Student: The target is the UPF0235 protein EYQ54_06265 from a Myxococcales bacterium, possibly just one domain of it: MADFPIPKSSPPEPPSASALHVESGPDWVGFWIHVTPRARQERIRGCHGDALRVAVKEPPVGGKANRACQALLAQALGVPRAAIDLDPAARGRRKRVRAHGDPEQLRIRLGALAARARLG

The starting binder is an antibody Fv: VH: QVQLVQSGAEVKKPGASVKVSCKASGYTSTIYASHWVRQAPGQGLEWMGEIGRLSGNTNYNEKFNTRVTMTRDTSTSTVYMELSSLRSEDTAVYYCVLSVVSAKGTYVQYWGQGTTVTVSS VL: DIQLTQSPSFLSASVGDRVTITCSASTSIIALEWYQQKPGKAPKLLIYTTDILDSGVPSRFSGSGSGTEFTLTISSLQPEDFATYYCHQDQNPDGTFGQGTKLEIK

How does it sit?

Tutor: All structures and outcomes here are computed, and none is backed by experiment. Binder residues are marked HC or LC for the heavy or light chain, numbered sequentially along each; unmarked residues are the target's.

HC Y32 lies against A82, A83 and H100, while HC Y107 covers V79, P80 and H100 and hydrogen-bonds to the H100 backbone. HC E50 and LC D90 form salt bridges with R81. LC I30 rests on E42 and the helical residues A71, L72 and Q75, with LC Y48, LC T49 and LC I52 along the G78 to P80 loop.

Student: What happens with HC N59K in CDR-H2 and LC G95F in CDR-L3?

Tutor: The predicted effect is strongly negative. HC N59 only grazes R67, Q70 and R81, LC G95 has no stable contact, and the variant cannot be placed reliably. Lysine near those arginines may be repelled, or phenylalanine may crowd the loop.

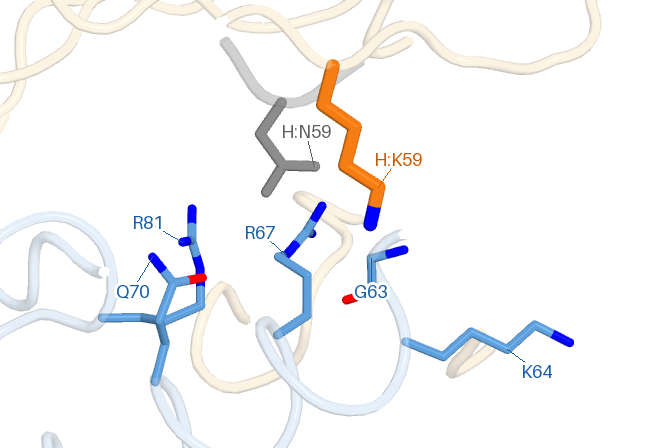
HC N59K overlaid on the earlier pose near R67, Q70 and R81, with the old side chain gray, the new one orange and target residues blue. Each close-up shows one of several predicted models, with close polar atoms joined by dashes; the discussion ignores those that don't recur across predictions.

Student: And LC D51S in CDR-L2 with LC D90V in CDR-L3?

Tutor: This pair has a positive predicted effect and becomes the working design. LC 51 makes no lasting contact either way. Valine at LC 90 gives up the R81 salt bridge and a backbone hydrogen bond to R67 but still lies against R81, and LC P93 gains contact with R67. Since HC E50 already pairs with R81, a nonpolar neighbor may suit the arginine better than another acid, though either replacement could be responsible.

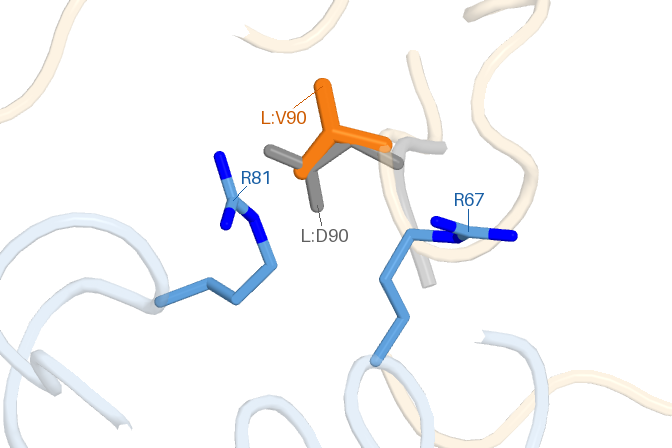
LC D90V beside R67 and R81.

Student: What about LC Q91R and LC G95E, both in CDR-L3?

Tutor: Their predicted effect is sharply negative. LC Q91 rests on A68 in the working design, whereas the variant has no trustworthy pose. Arginine may be unwelcome near R67. Alternatively, the loop may need glycine's flexibility, since both variants replacing LC G95 fare badly.

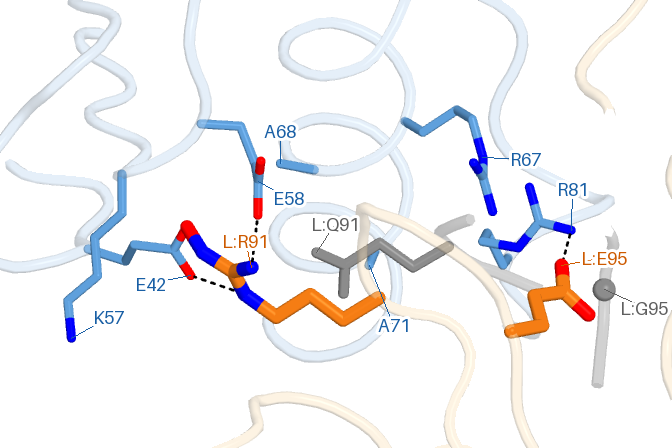
LC Q91R and LC G95E, with R67, A68 and R81.

Student: How does HC L54F, in CDR-H2, compare?

Tutor: It is predicted to be neutral. Leucine only brushes D85 in the working design; phenylalanine lies against D85 and R98, with a backbone hydrogen bond to D85. The extra contact brings no evident benefit.

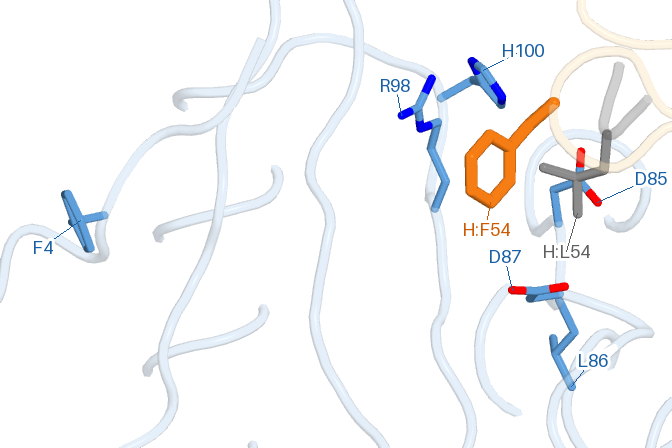
HC L54F near D85 and R98.

Student: Suppose we combine HC R53G in CDR-H2 with LC P93R in CDR-L3.

Tutor: The prediction is essentially unchanged. HC 53 trades a faint contact with D27 for one with D85. LC 93 goes from resting on R67 to skimming it and G62, while HC L54 gains a backbone hydrogen bond to D85. Losses and gains may cancel.

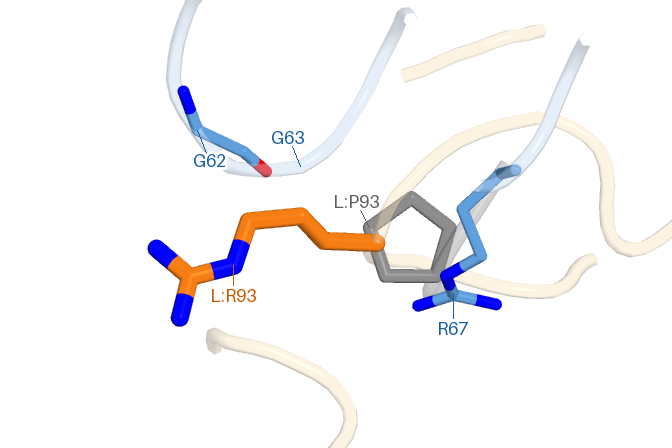
LC P93R near G62 and R67.

Student: What do HC Y32F in CDR-H1 and HC A103S in CDR-H3 do?

Tutor: Together they have a negative predicted effect. Phenylalanine keeps tyrosine's contacts with A82, A83 and H100, HC 103 stays clear of the target, and HC V101 gains contact with G101. These contacts don't explain the decline.

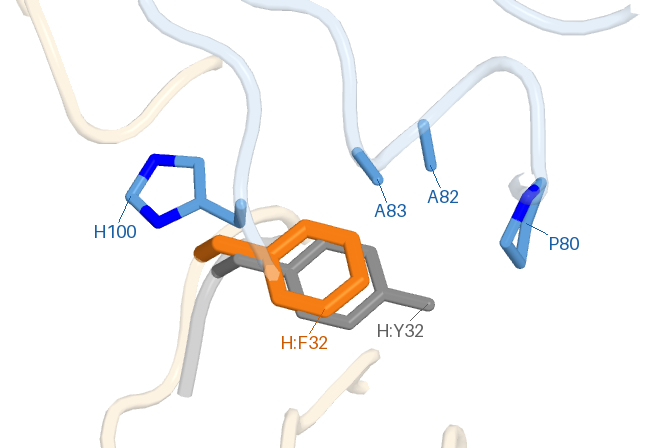
HC Y32F with A82, A83 and H100.

Student: And HC N57Q in CDR-H2 with LC Q91D?

Tutor: The predicted effect is negative. HC 57 leaves P88 and merely grazes L86; LC 91 leaves A68 and hardly reaches A71. Loosening both spots plausibly outweighs the backbone hydrogen bond HC L54 gains to D85.

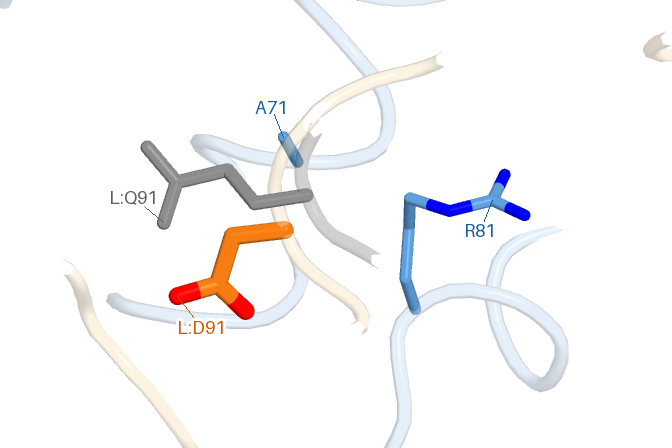
LC Q91D near A71 and R81, with the old binder overlaid on the new pose.

Student: What of LC Y48L, in the framework, with LC P93W?

Tutor: They come out negative in the prediction. Leucine loses tyrosine's hold on V79 and P80. Tryptophan keeps the R67 contact and adds R81, including a backbone hydrogen bond. The binder shifts: HC S55 meets P88 and HC V101 meets H100 and G101, but LC I30 loses E42, A71 and L72. That trade may be the cost.

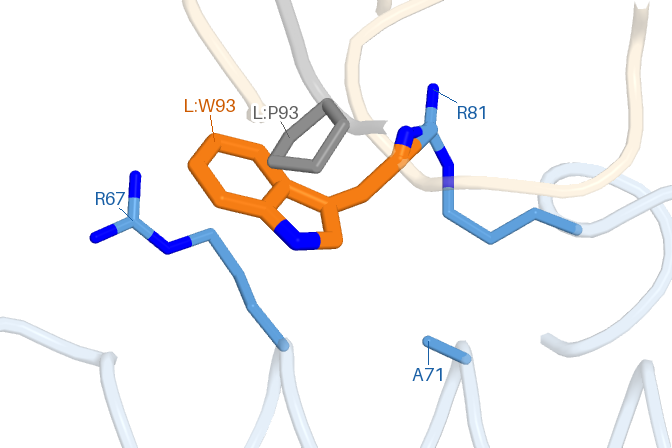
LC P93W near R67 and R81, with the old binder overlaid on the new pose.

Student: How about HC R53S with LC Y48I?

Tutor: Here the predicted effect is negative. Serine drops the faint D27 contact, while isoleucine still meets V79 and P80. Tyrosine's broad ring may cover that loop better, but the pair leaves this uncertain.

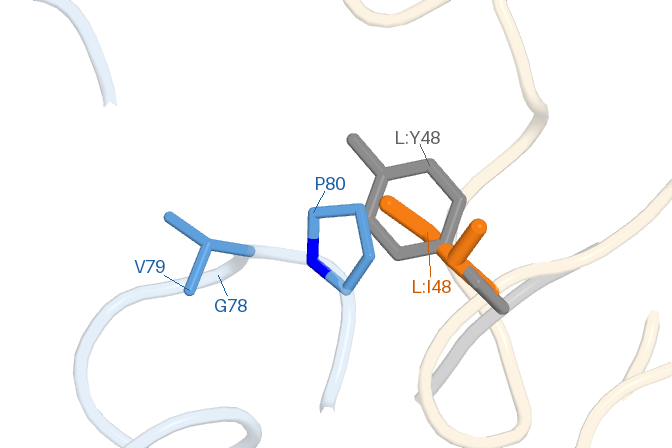
LC Y48I beside V79 and P80.

Student: What does HC S99F do in CDR-H3?

Tutor: Its predicted effect is negative. Serine has no persistent target contact, and phenylalanine reaches A82. Perhaps the ring crowds a space already served by HC Y32.

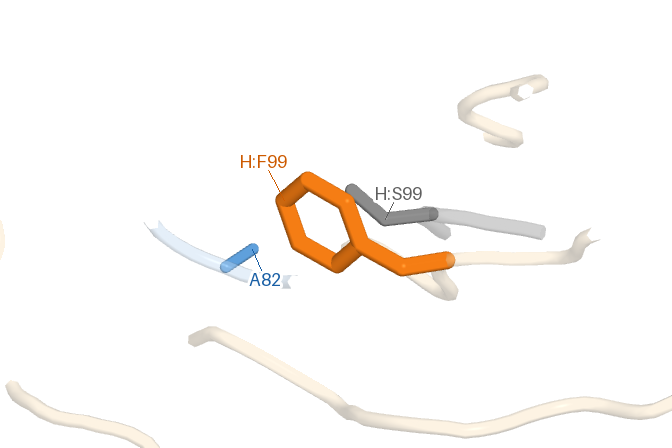
HC S99F near A82.

Student: And HC Y107A, in the same loop?

Tutor: The prediction is negative. Tyrosine spans V79, P80, H100 and G101 and hydrogen-bonds to the H100 backbone; alanine retains only P80. HC V101 picks up H100, and HC T30 loses D27. A methyl group apparently cannot stand in for the ring and hydroxyl.

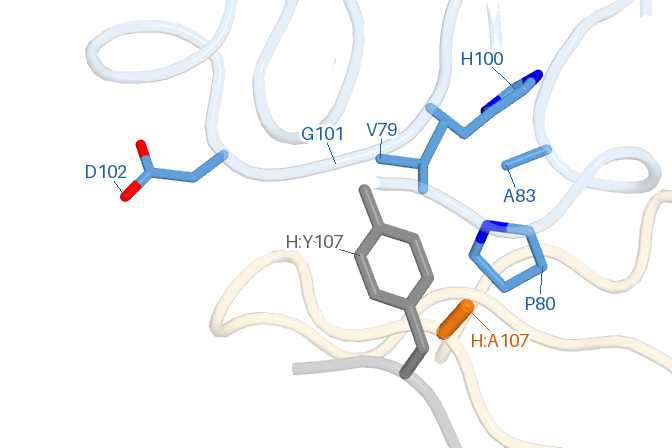
HC Y107A with V79, P80, H100 and G101.

Student: What happens with HC L54Y and HC N57D?

Tutor: There is no appreciable predicted effect. Tyrosine extends leucine's light touch on D85 to D85, D87 and R98, with a backbone hydrogen bond to D85. Aspartate, similar in shape to asparagine, stays on P88. The working design is kept.

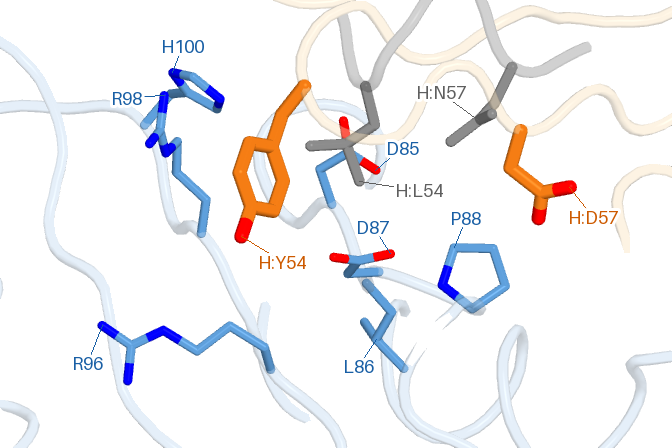
HC L54Y and HC N57D near D85, D87, P88 and R98.

Student: And HC R53E with HC L54F?

Tutor: That is neutral in the prediction. Glutamate grazes D85 where arginine grazed D27, and phenylalanine again engages D85 and R98. Tolerance of a charge reversal suggests that HC 53 contributes little in this design.

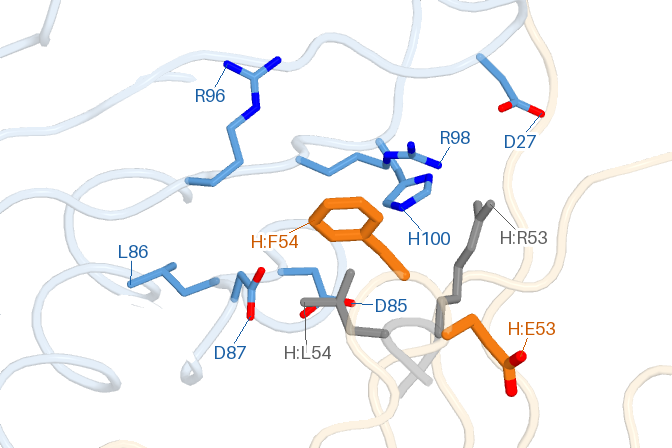
HC R53E and HC L54F near D27, D85 and R98.

Student: What about HC Y32V?

Tutor: A negative effect is predicted. Valine still touches A82, A83 and H100, but HC Y107 loses V79 and H100, hydrogen bond included. HC Y32 may therefore help position HC Y107.

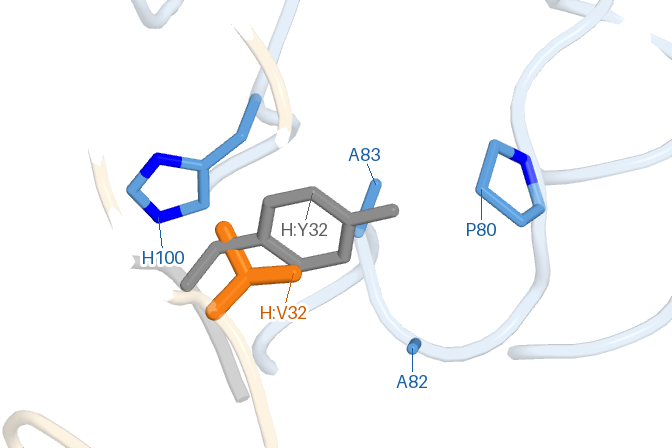
HC Y32V with A82, A83 and H100.

Student: And LC P93R by itself?

Tutor: Its predicted effect is negative. Arginine lies against R67 as proline does, but brings positive charges together. HC T30 also loses D27, and LC I30 its backbone hydrogen bond to Q75. Repulsion is a plausible cause; in the neutral variant with HC R53G, this arginine only skims R67.

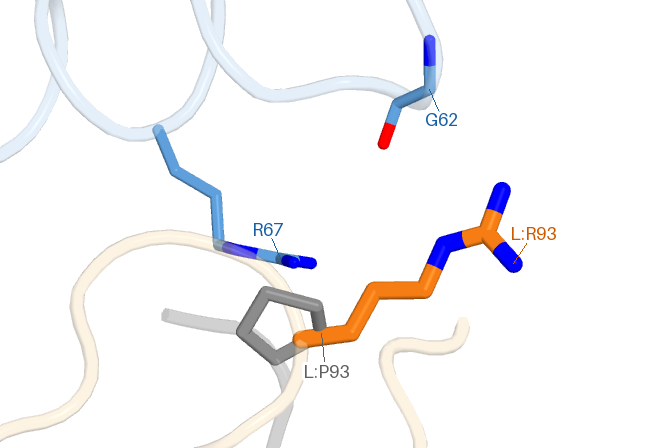
LC P93R beside G62 and R67.

Student: How do HC E50I in CDR-H2 and HC Y107F fare?

Tutor: The predicted effect is heavily negative. Isoleucine touches A82 but forfeits the R81 salt bridge. Phenylalanine keeps tyrosine's packing and adds A83, yet lacks the hydroxyl to bond with the H100 backbone. These polar losses probably matter, though their shares cannot be separated.

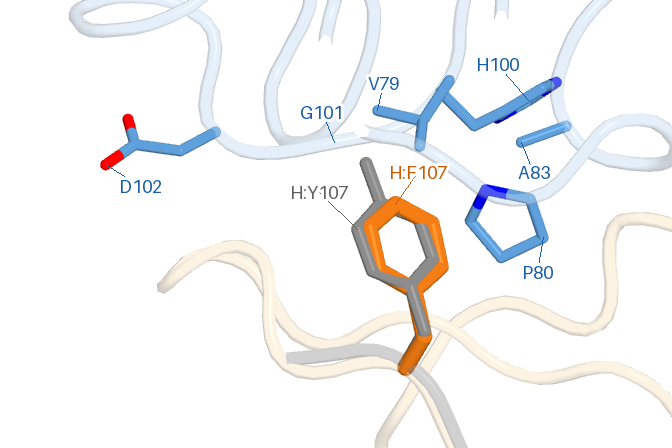
HC Y107F with V79, P80, A83, H100 and G101.

Student: What about LC N92Y in CDR-L3?

Tutor: The predicted effect is positive, and it joins the working design. Asparagine scarcely touches R67, whereas tyrosine hydrogen-bonds to E58. Its longer reach likely brings a hydroxyl to an acidic partner that asparagine misses.

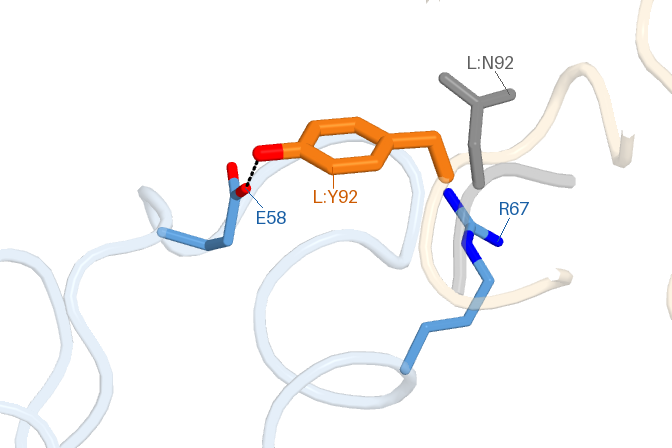
LC N92Y with E58 and R67.

Student: Which design is best overall?

Tutor: The one carrying LC D51S, LC D90V and LC N92Y, with a confidently modelled interface and a large predicted improvement over the start: VH: QVQLVQSGAEVKKPGASVKVSCKASGYTSTIYASHWVRQAPGQGLEWMGEIGRLSGNTNYNEKFNTRVTMTRDTSTSTVYMELSSLRSEDTAVYYCVLSVVSAKGTYVQYWGQGTTVTVSS VL: DIQLTQSPSFLSASVGDRVTITCSASTSIIALEWYQQKPGKAPKLLIYTTSILDSGVPSRFSGSGSGTEFTLTISSLQPEDFATYYCHQVQYPDGTFGQGTKLEIK

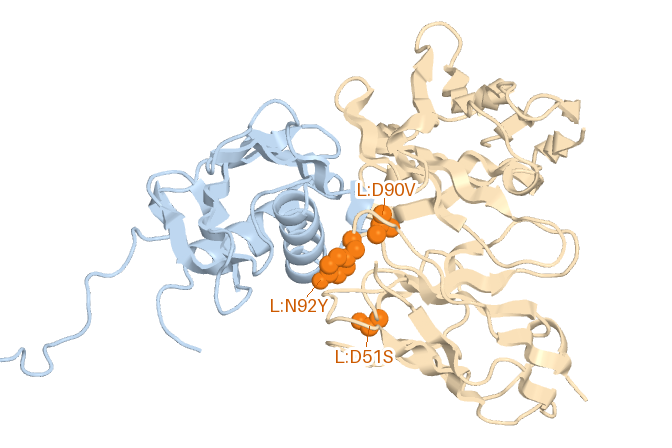
The final complex, with the target pale blue, the binder pale orange and side chains that differ from the start as orange spheres.

Student: So what does this target want from a binder?

Tutor: The predictions favor tyrosines at HC 32 and HC 107 over the surface formed by V79, P80, A82, A83 and H100, with a hydroxyl reaching the H100 backbone. Tyrosine at LC 92 adds a bond to E58. With less certainty, since the evidence comes from paired replacements, they favor an acid at HC 50 and valine at LC 90 around R81, tyrosine at LC 48 and glycine at LC 95. The final model also keeps nonpolar LC I30 against the helix at A71 and L72.

They argue against positive charge close to R67, a bulky ring at HC 99 and small side chains at HC 32 or HC 107. HC 53 and HC 54 appear tolerant, although HC R53 forms a salt bridge with D27 in the final model, and extra contact around D85 offers no predicted gain.